The target is a cysteine-rich small domain-containing protein from Coriobacteriaceae.

Target sequence: MAAGEDGTVGSAGRAADAPAGAPTEHFKFFNHTACEFYPCHDMPAEELNCLFCFCPLYCLGSECGGNFRYVGEAGDIKDCSACTVPHRRENYGYIMEQFARVQEVAAERRR

Starting minibinder sequence: SNHSLRLMMLKQMAMKAADSLEEIEEALYAFHDAMHYLMMIEFYGPHLSKSFKRKLRREMKRSIRKMEKEVKKVKSKRARKNFKKMIKILKQQL

All structures and outcomes here are computed predictions that no experiment has verified.

## Variant 1: position 36

Q: Is swapping binder His36 to Ile predicted to loosen the hold on the target?

A: No, the predicted hold becomes firmer, and this variant becomes the current lead. From the binder's second helix, both side chains rest against target Phe37 and Phe54. The partners are unchanged, so nonpolar isoleucine may simply suit these rings better than polar histidine.

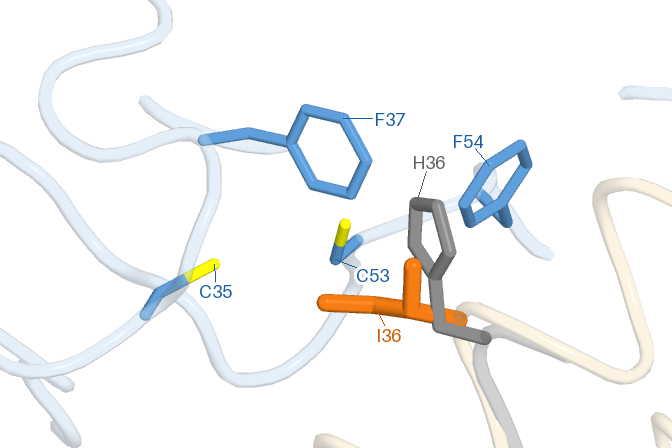
Binder His36 (gray) to Ile (orange), with target Cys35, Phe37, Cys53 and Phe54 in blue. Each close-up shows one of several predicted models, with close polar atoms joined by dashes; a bond that most other predictions lack is treated as absent in the text.

## Variant 2: position 29

Q: Is the Tyr29 to Phe variant a stronger predicted binder than the current lead?

A: No, it is modelled as roughly equivalent, so Tyr29 stays. Without its hydroxyl, the ring still meets target Phe30 and His32. It adds contact with target Ala34 and a hydrogen bond from its backbone to target His32, to no evident benefit.

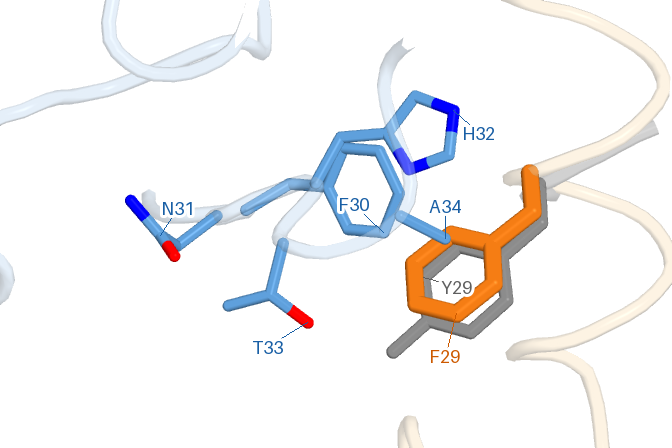
Binder Tyr29 to Phe, beside target Phe30, His32 and Ala34.

## Variant 3: position 15

Q: How does predicted binding shift, if at all, with binder Met15 to Trp?

A: It is predicted to shift far downward, and Met15 stays. This first-helix methionine lies against target Phe27 and Leu51 while its backbone hydrogen-bonds to target His26. The variant cannot be placed reliably on the target, perhaps because a rigid indole does not fit where a flexible chain does.

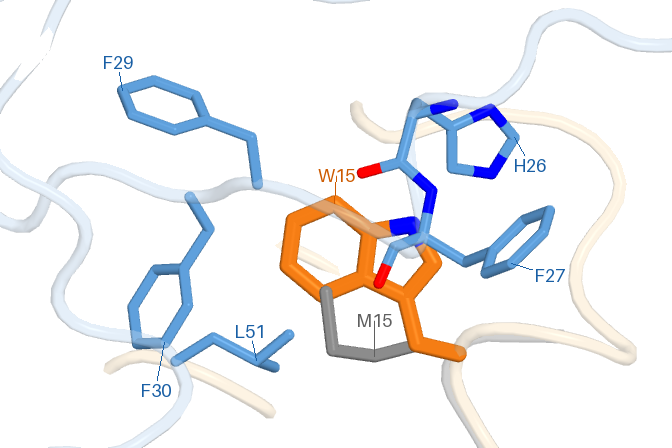
Binder Met15 to Trp, with target His26, Phe27 and Leu51.

## Variant 4: position 43

Q: Would Phe43 to Arg be expected to hurt how this binder sticks?

A: No, it is predicted to help greatly, and the swap joins the current lead. Phenylalanine touches target Phe54 and Tyr58. Arginine keeps both contacts and adds hydrogen bonds to the backbone of target Phe54 and Cys55. The gain probably comes from combining a long stem for packing with a tip that donates hydrogen bonds.

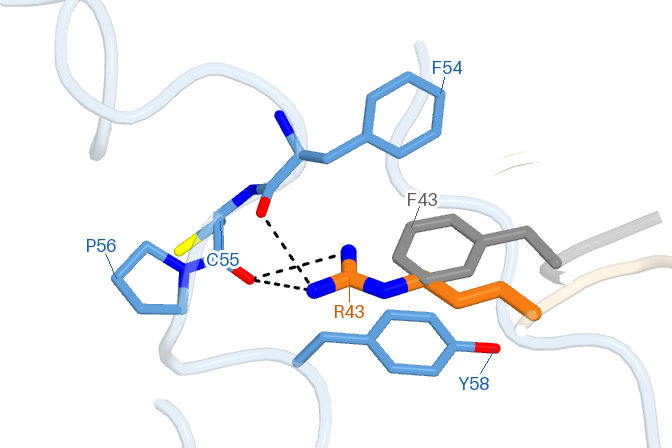
Binder Phe43 to Arg, near target Phe54, Cys55 and Tyr58.

## Variant 5: positions 16 and 36

Q: Can I swap binder Lys16 to Val and Ile36 to Leu without losing predicted binding?

A: No, binding is expected to drop, so neither is kept. Position 16 still touches target Phe27, and position 36 still touches target Phe37 and Phe54. Binder Met40 moves from target Phe54 to Phe37, binder Met8 reaches target Phe54, and binder His32 leaves target Cys50. Leucine's different branching may disturb the fit, but either swap could be responsible.

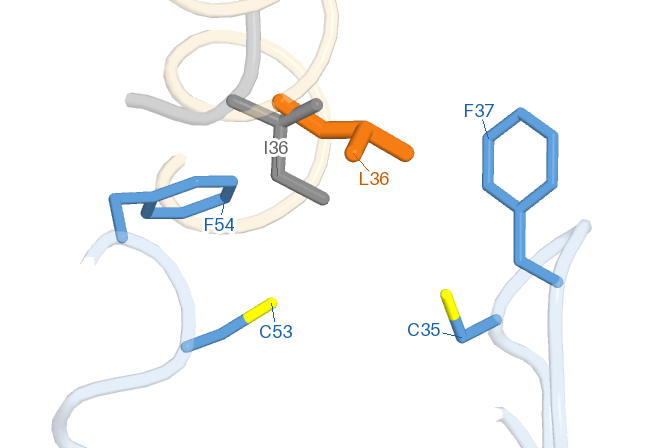
Binder Ile36 to Leu, with target Phe37 and Phe54.

## Variant 6: positions 5 and 12

Q: Do binder Leu5 to Phe and Gln12 to Arg leave predicted binding intact?

A: No, together they impair modelled binding and are set aside. Phenylalanine keeps leucine's contacts with target Phe99, Val102 and Gln103. Arginine retains the hydrogen bond to target Tyr92 and touches target Met96, but lacks glutamine's bond to the backbone of target Phe27. That loss may matter, though the two swaps cannot be judged separately.

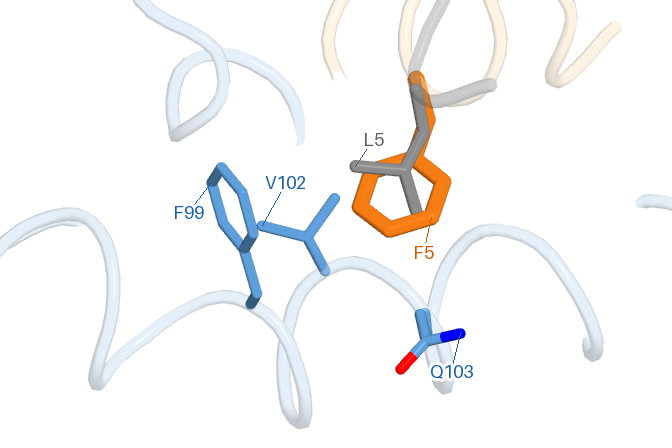
Binder Leu5 to Phe, beside target Phe99, Val102 and Gln103.

## Variant 7: position 11

Q: Does binder Lys11 to Trp reduce the predicted hold on the target?

A: No, the computed hold is about the same, and Lys11 stays. Tryptophan still touches target Leu51 and reaches target Phe30, but gives up lysine's hydrogen bond to the Leu51 backbone. Contacts elsewhere also come and go, so gains and losses may cancel.

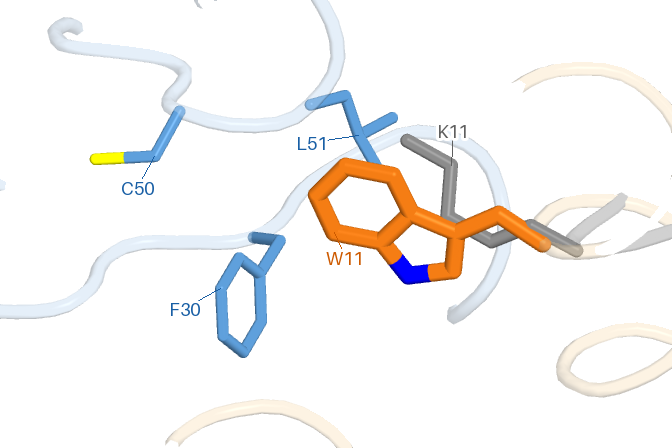
Binder Lys11 to Trp, with target Phe30, Cys50 and Leu51.

## Variant 8: position 43

Q: Is the Arg43 to Trp variant expected to be a stronger binder than the current lead?

A: No, it is predicted to be weaker, so Arg43 remains. Tryptophan lies against target Phe54 and Tyr58 but makes neither of arginine's bonds to the target backbone. As with the original phenylalanine, aromatic packing seems a poor substitute for them.

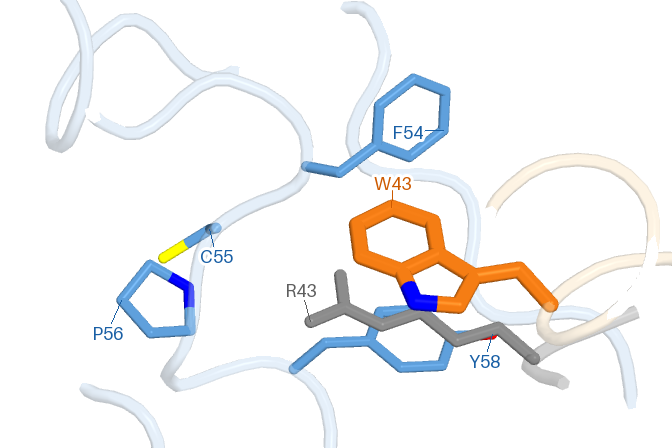
Binder Arg43 to Trp, near target Phe54, Cys55 and Tyr58.

## Variant 9: position 5

Q: Which way, if any, does modelled binding move with binder Leu5 to Arg?

A: It moves sharply downward in the prediction, and Leu5 is retained. Leucine contacts target Phe99, Val102 and Gln103, whereas arginine keeps only Val102. This largely nonpolar patch of target helix probably offers little to compensate for burying a charge.

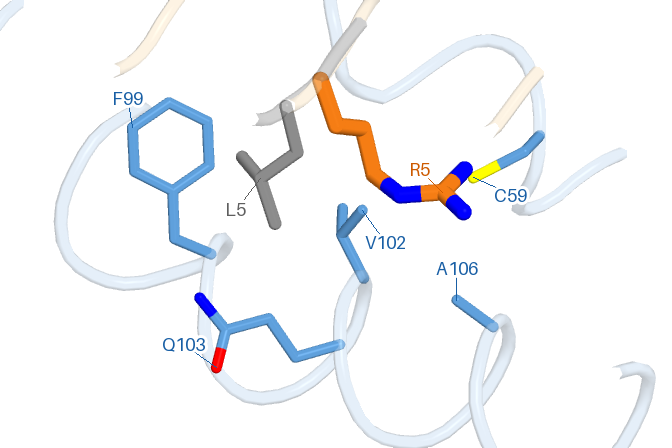
Binder Leu5 to Arg, with target Phe99, Val102 and Gln103.

## Variant 10: positions 16 and 28

Q: Would Lys16 to Gln with Leu28 to Lys hurt this binder's predicted grip?

A: Yes, the pair is predicted to hurt badly and is dropped. The two positions still touch target Phe27 and Phe30, respectively, but the binder settles differently, and the backbones of its Met15 and Ala18 lose their hydrogen bonds to target His26. A charge beside target Phe30 is a plausible cause, although neither swap is tested alone.

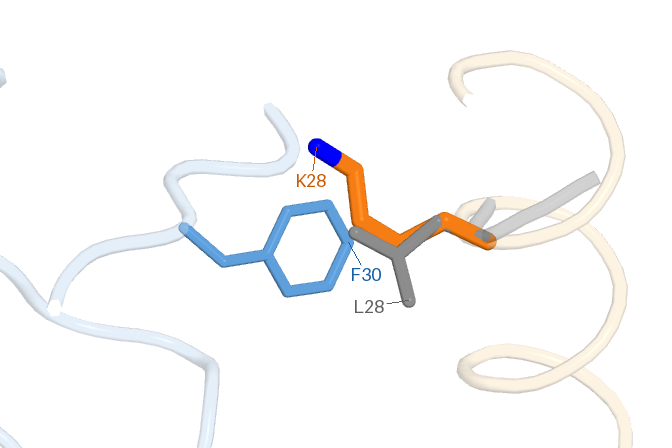
Binder Leu28 to Lys, beside target Phe30.

## Variant 11: position 47

Q: Can I make the binder swap His47 to Glu and expect binding to hold?

A: No, predicted binding drops, so His47 stays. Histidine rests on target Ile77, which glutamate only grazes. A carboxylate is probably a poorer partner than a ring for that hydrocarbon side chain. Elsewhere, the hydrogen bond to target His32 passes from binder Asp33 to binder His32.

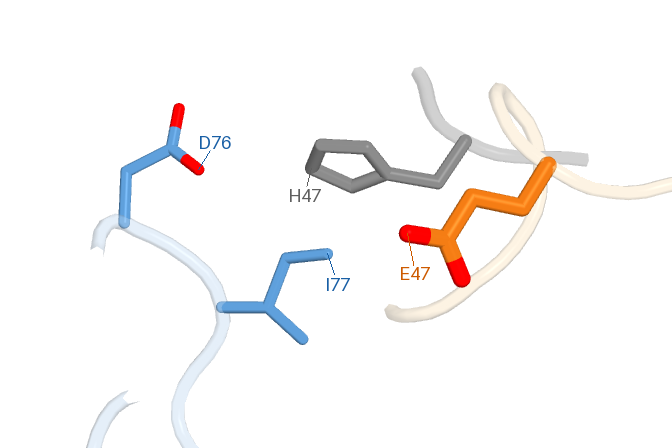
Binder His47 to Glu, near target Asp76 and Ile77.

## Variant 12: position 36

Q: Does binder Ile36 to Tyr leave modelled binding intact?

A: No, it severely impairs predicted binding, and Ile36 remains. Tyrosine still meets target Phe37 and Phe54, but neighbouring binder Tyr37 loses its hydrogen bond to target Glu36. Histidine also fares worse than isoleucine here, suggesting that the site prefers a compact nonpolar group to a ring with polar atoms.

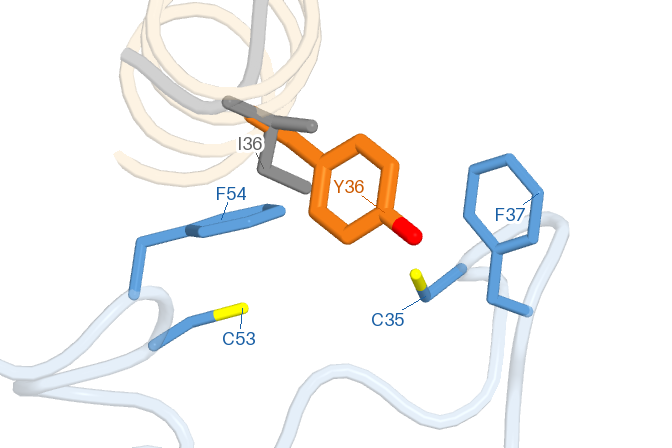
Binder Ile36 to Tyr, with target Cys35, Phe37, Cys53 and Phe54.

## Variant 13: positions 18 and 21

Q: Do binder Ala18 to Glu and Leu21 to Val reduce the computed hold on the target?

A: Yes, the predicted hold is greatly reduced, and neither is kept. In the current lead, both positions engage target His26: Ala18 through a backbone hydrogen bond from the binder's loop, and Leu21 through packing. The variant has no dependable modelled placement, so its contacts cannot show whether the added charge or the shorter side chain matters more.

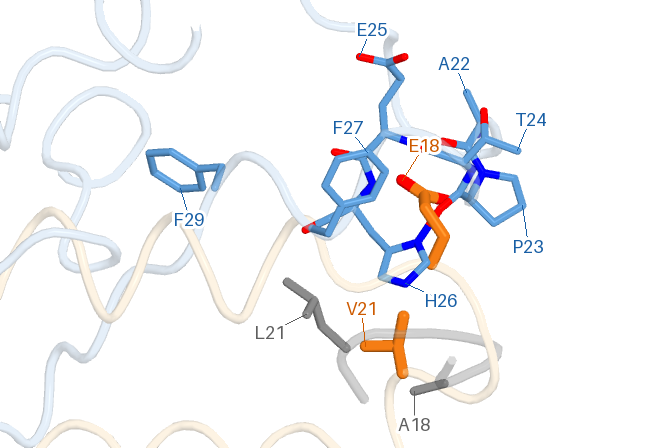
Binder Ala18 to Glu and Leu21 to Val, laid onto the earlier design's pose near target Glu25, His26 and Phe27.

## Variant 14: positions 8 and 19

Q: Is the variant with Met8 to Tyr and Asp19 to Pro a stronger predicted binder than the current lead?

A: Yes, it is modelled as stronger, and both swaps are carried forward. Methionine touches target Pro56. Tyrosine keeps that contact, adds target Phe52 and Phe99, and hydrogen-bonds to the backbone of target Cys53 and Phe54. Position 19 hardly reaches target His26 before or after. The contacts point toward tyrosine, but proline could stiffen the binder's loop, so the credit belongs to the pair.

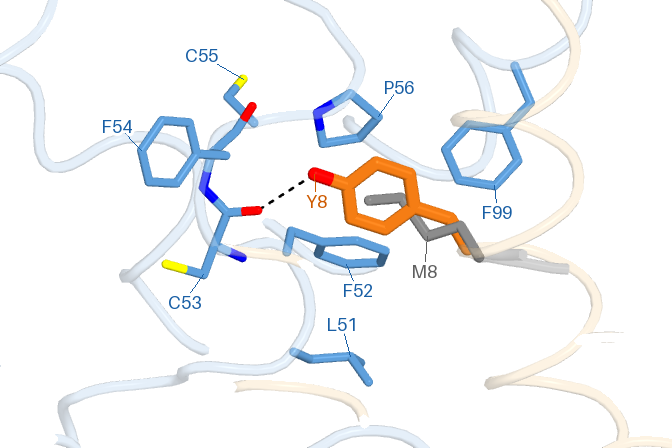
Binder Met8 to Tyr, among target Phe52, Cys53, Phe54, Pro56 and Phe99.

## Variant 15: position 43

Q: How is binding expected to shift, if at all, with binder Arg43 to Pro?

A: Predicted binding falls steeply, so Arg43 stays. Proline touches only target Tyr58, losing the packing against target Phe54 and the bonds to the target backbone. Lacking an amide hydrogen, it may also distort the binder's second helix.

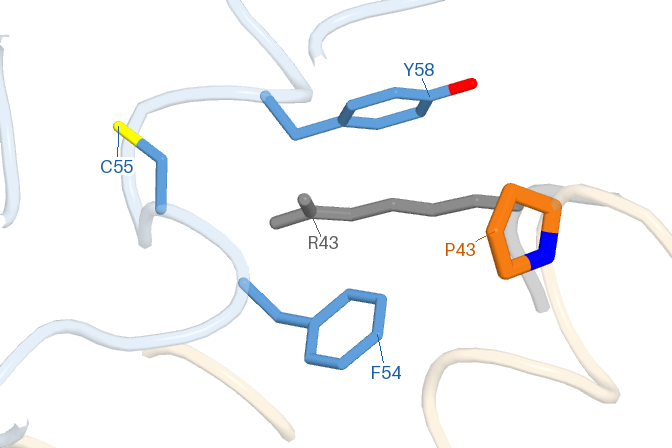
Binder Arg43 to Pro, with target Phe54, Cys55 and Tyr58.

## Variant 16: position 40

Q: Would Met40 to Trp hurt how this binder is predicted to stick?

A: No, it is expected to have no real effect, and Met40 stays. Both side chains lie against target Phe37 and Phe54. Among other adjustments, binder Tyr44 gains a hydrogen bond to the backbone of target Lys78. There seems to be room for the larger ring but no net reward.

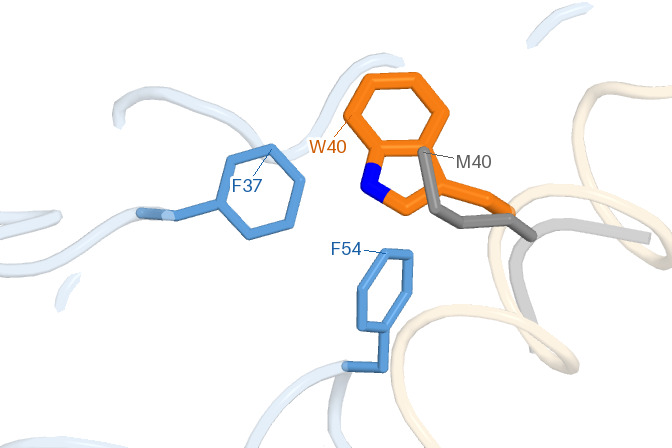
Binder Met40 to Trp, beside target Phe37 and Phe54.

## Variant 17: position 9

Q: Can I swap binder Met9 to Val without giving up predicted binding?

A: Yes, binding is expected to hold about steady, though the current lead keeps Met9. Either residue touches target Phe99, so a shorter nonpolar side chain appears sufficient.

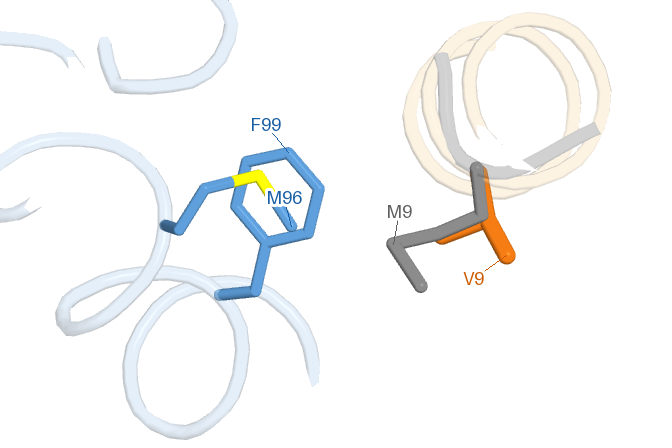
Binder Met9 to Val, near target Met96 and Phe99.

## The overall best design

The best design is variant 14, which carries Met8 to Tyr, Asp19 to Pro, His36 to Ile and Phe43 to Arg. It is predicted to bind far better than the start, with a confidently modelled interface.

Final sequence: SNHSLRLYMLKQMAMKAAPSLEEIEEALYAFHDAMIYLMMIERYGPHLSKSFKRKLRREMKRSIRKMEKEVKKVKSKRARKNFKKMIKILKQQL

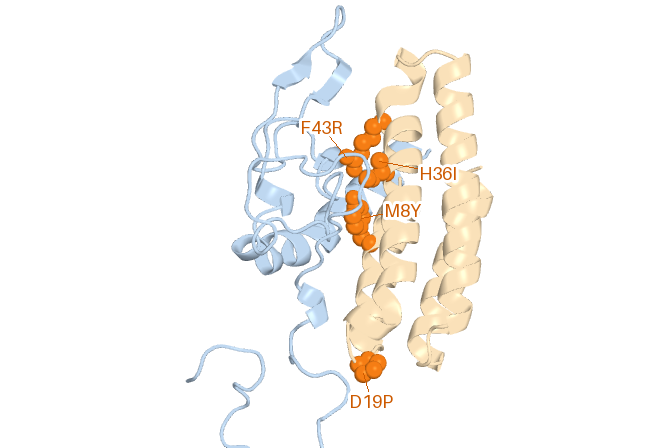
The final complex, with the target pale blue, the binder pale orange and side chains that differ from the start as orange spheres.

## What this target wants

The predictions favor nonpolar packing against the target's aromatic residues, combined with hydrogen bonds to its loop backbone. On the binder's second helix, that means arginine at 43, bonding to target Phe54 and Cys55, and compact isoleucine at 36, against target Phe37 and Phe54. Histidine is preferred to glutamate at 47.

On the first helix, they favor leucine at 5 and flexible methionine at 15. Binder Tyr8 with Pro19 is favored as a pair, and the case for keeping binder Gln12, Lys16, Ala18, Leu21 and Leu28 likewise rests on paired swaps. Binder positions 9, 11, 29 and 40 tolerate the alternatives tried.

The predictions argue against arginine at binder position 5, bulky rings at 15 and 36, aromatic residues or proline at 43, and changes that disturb the binder's backbone bonds to target His26.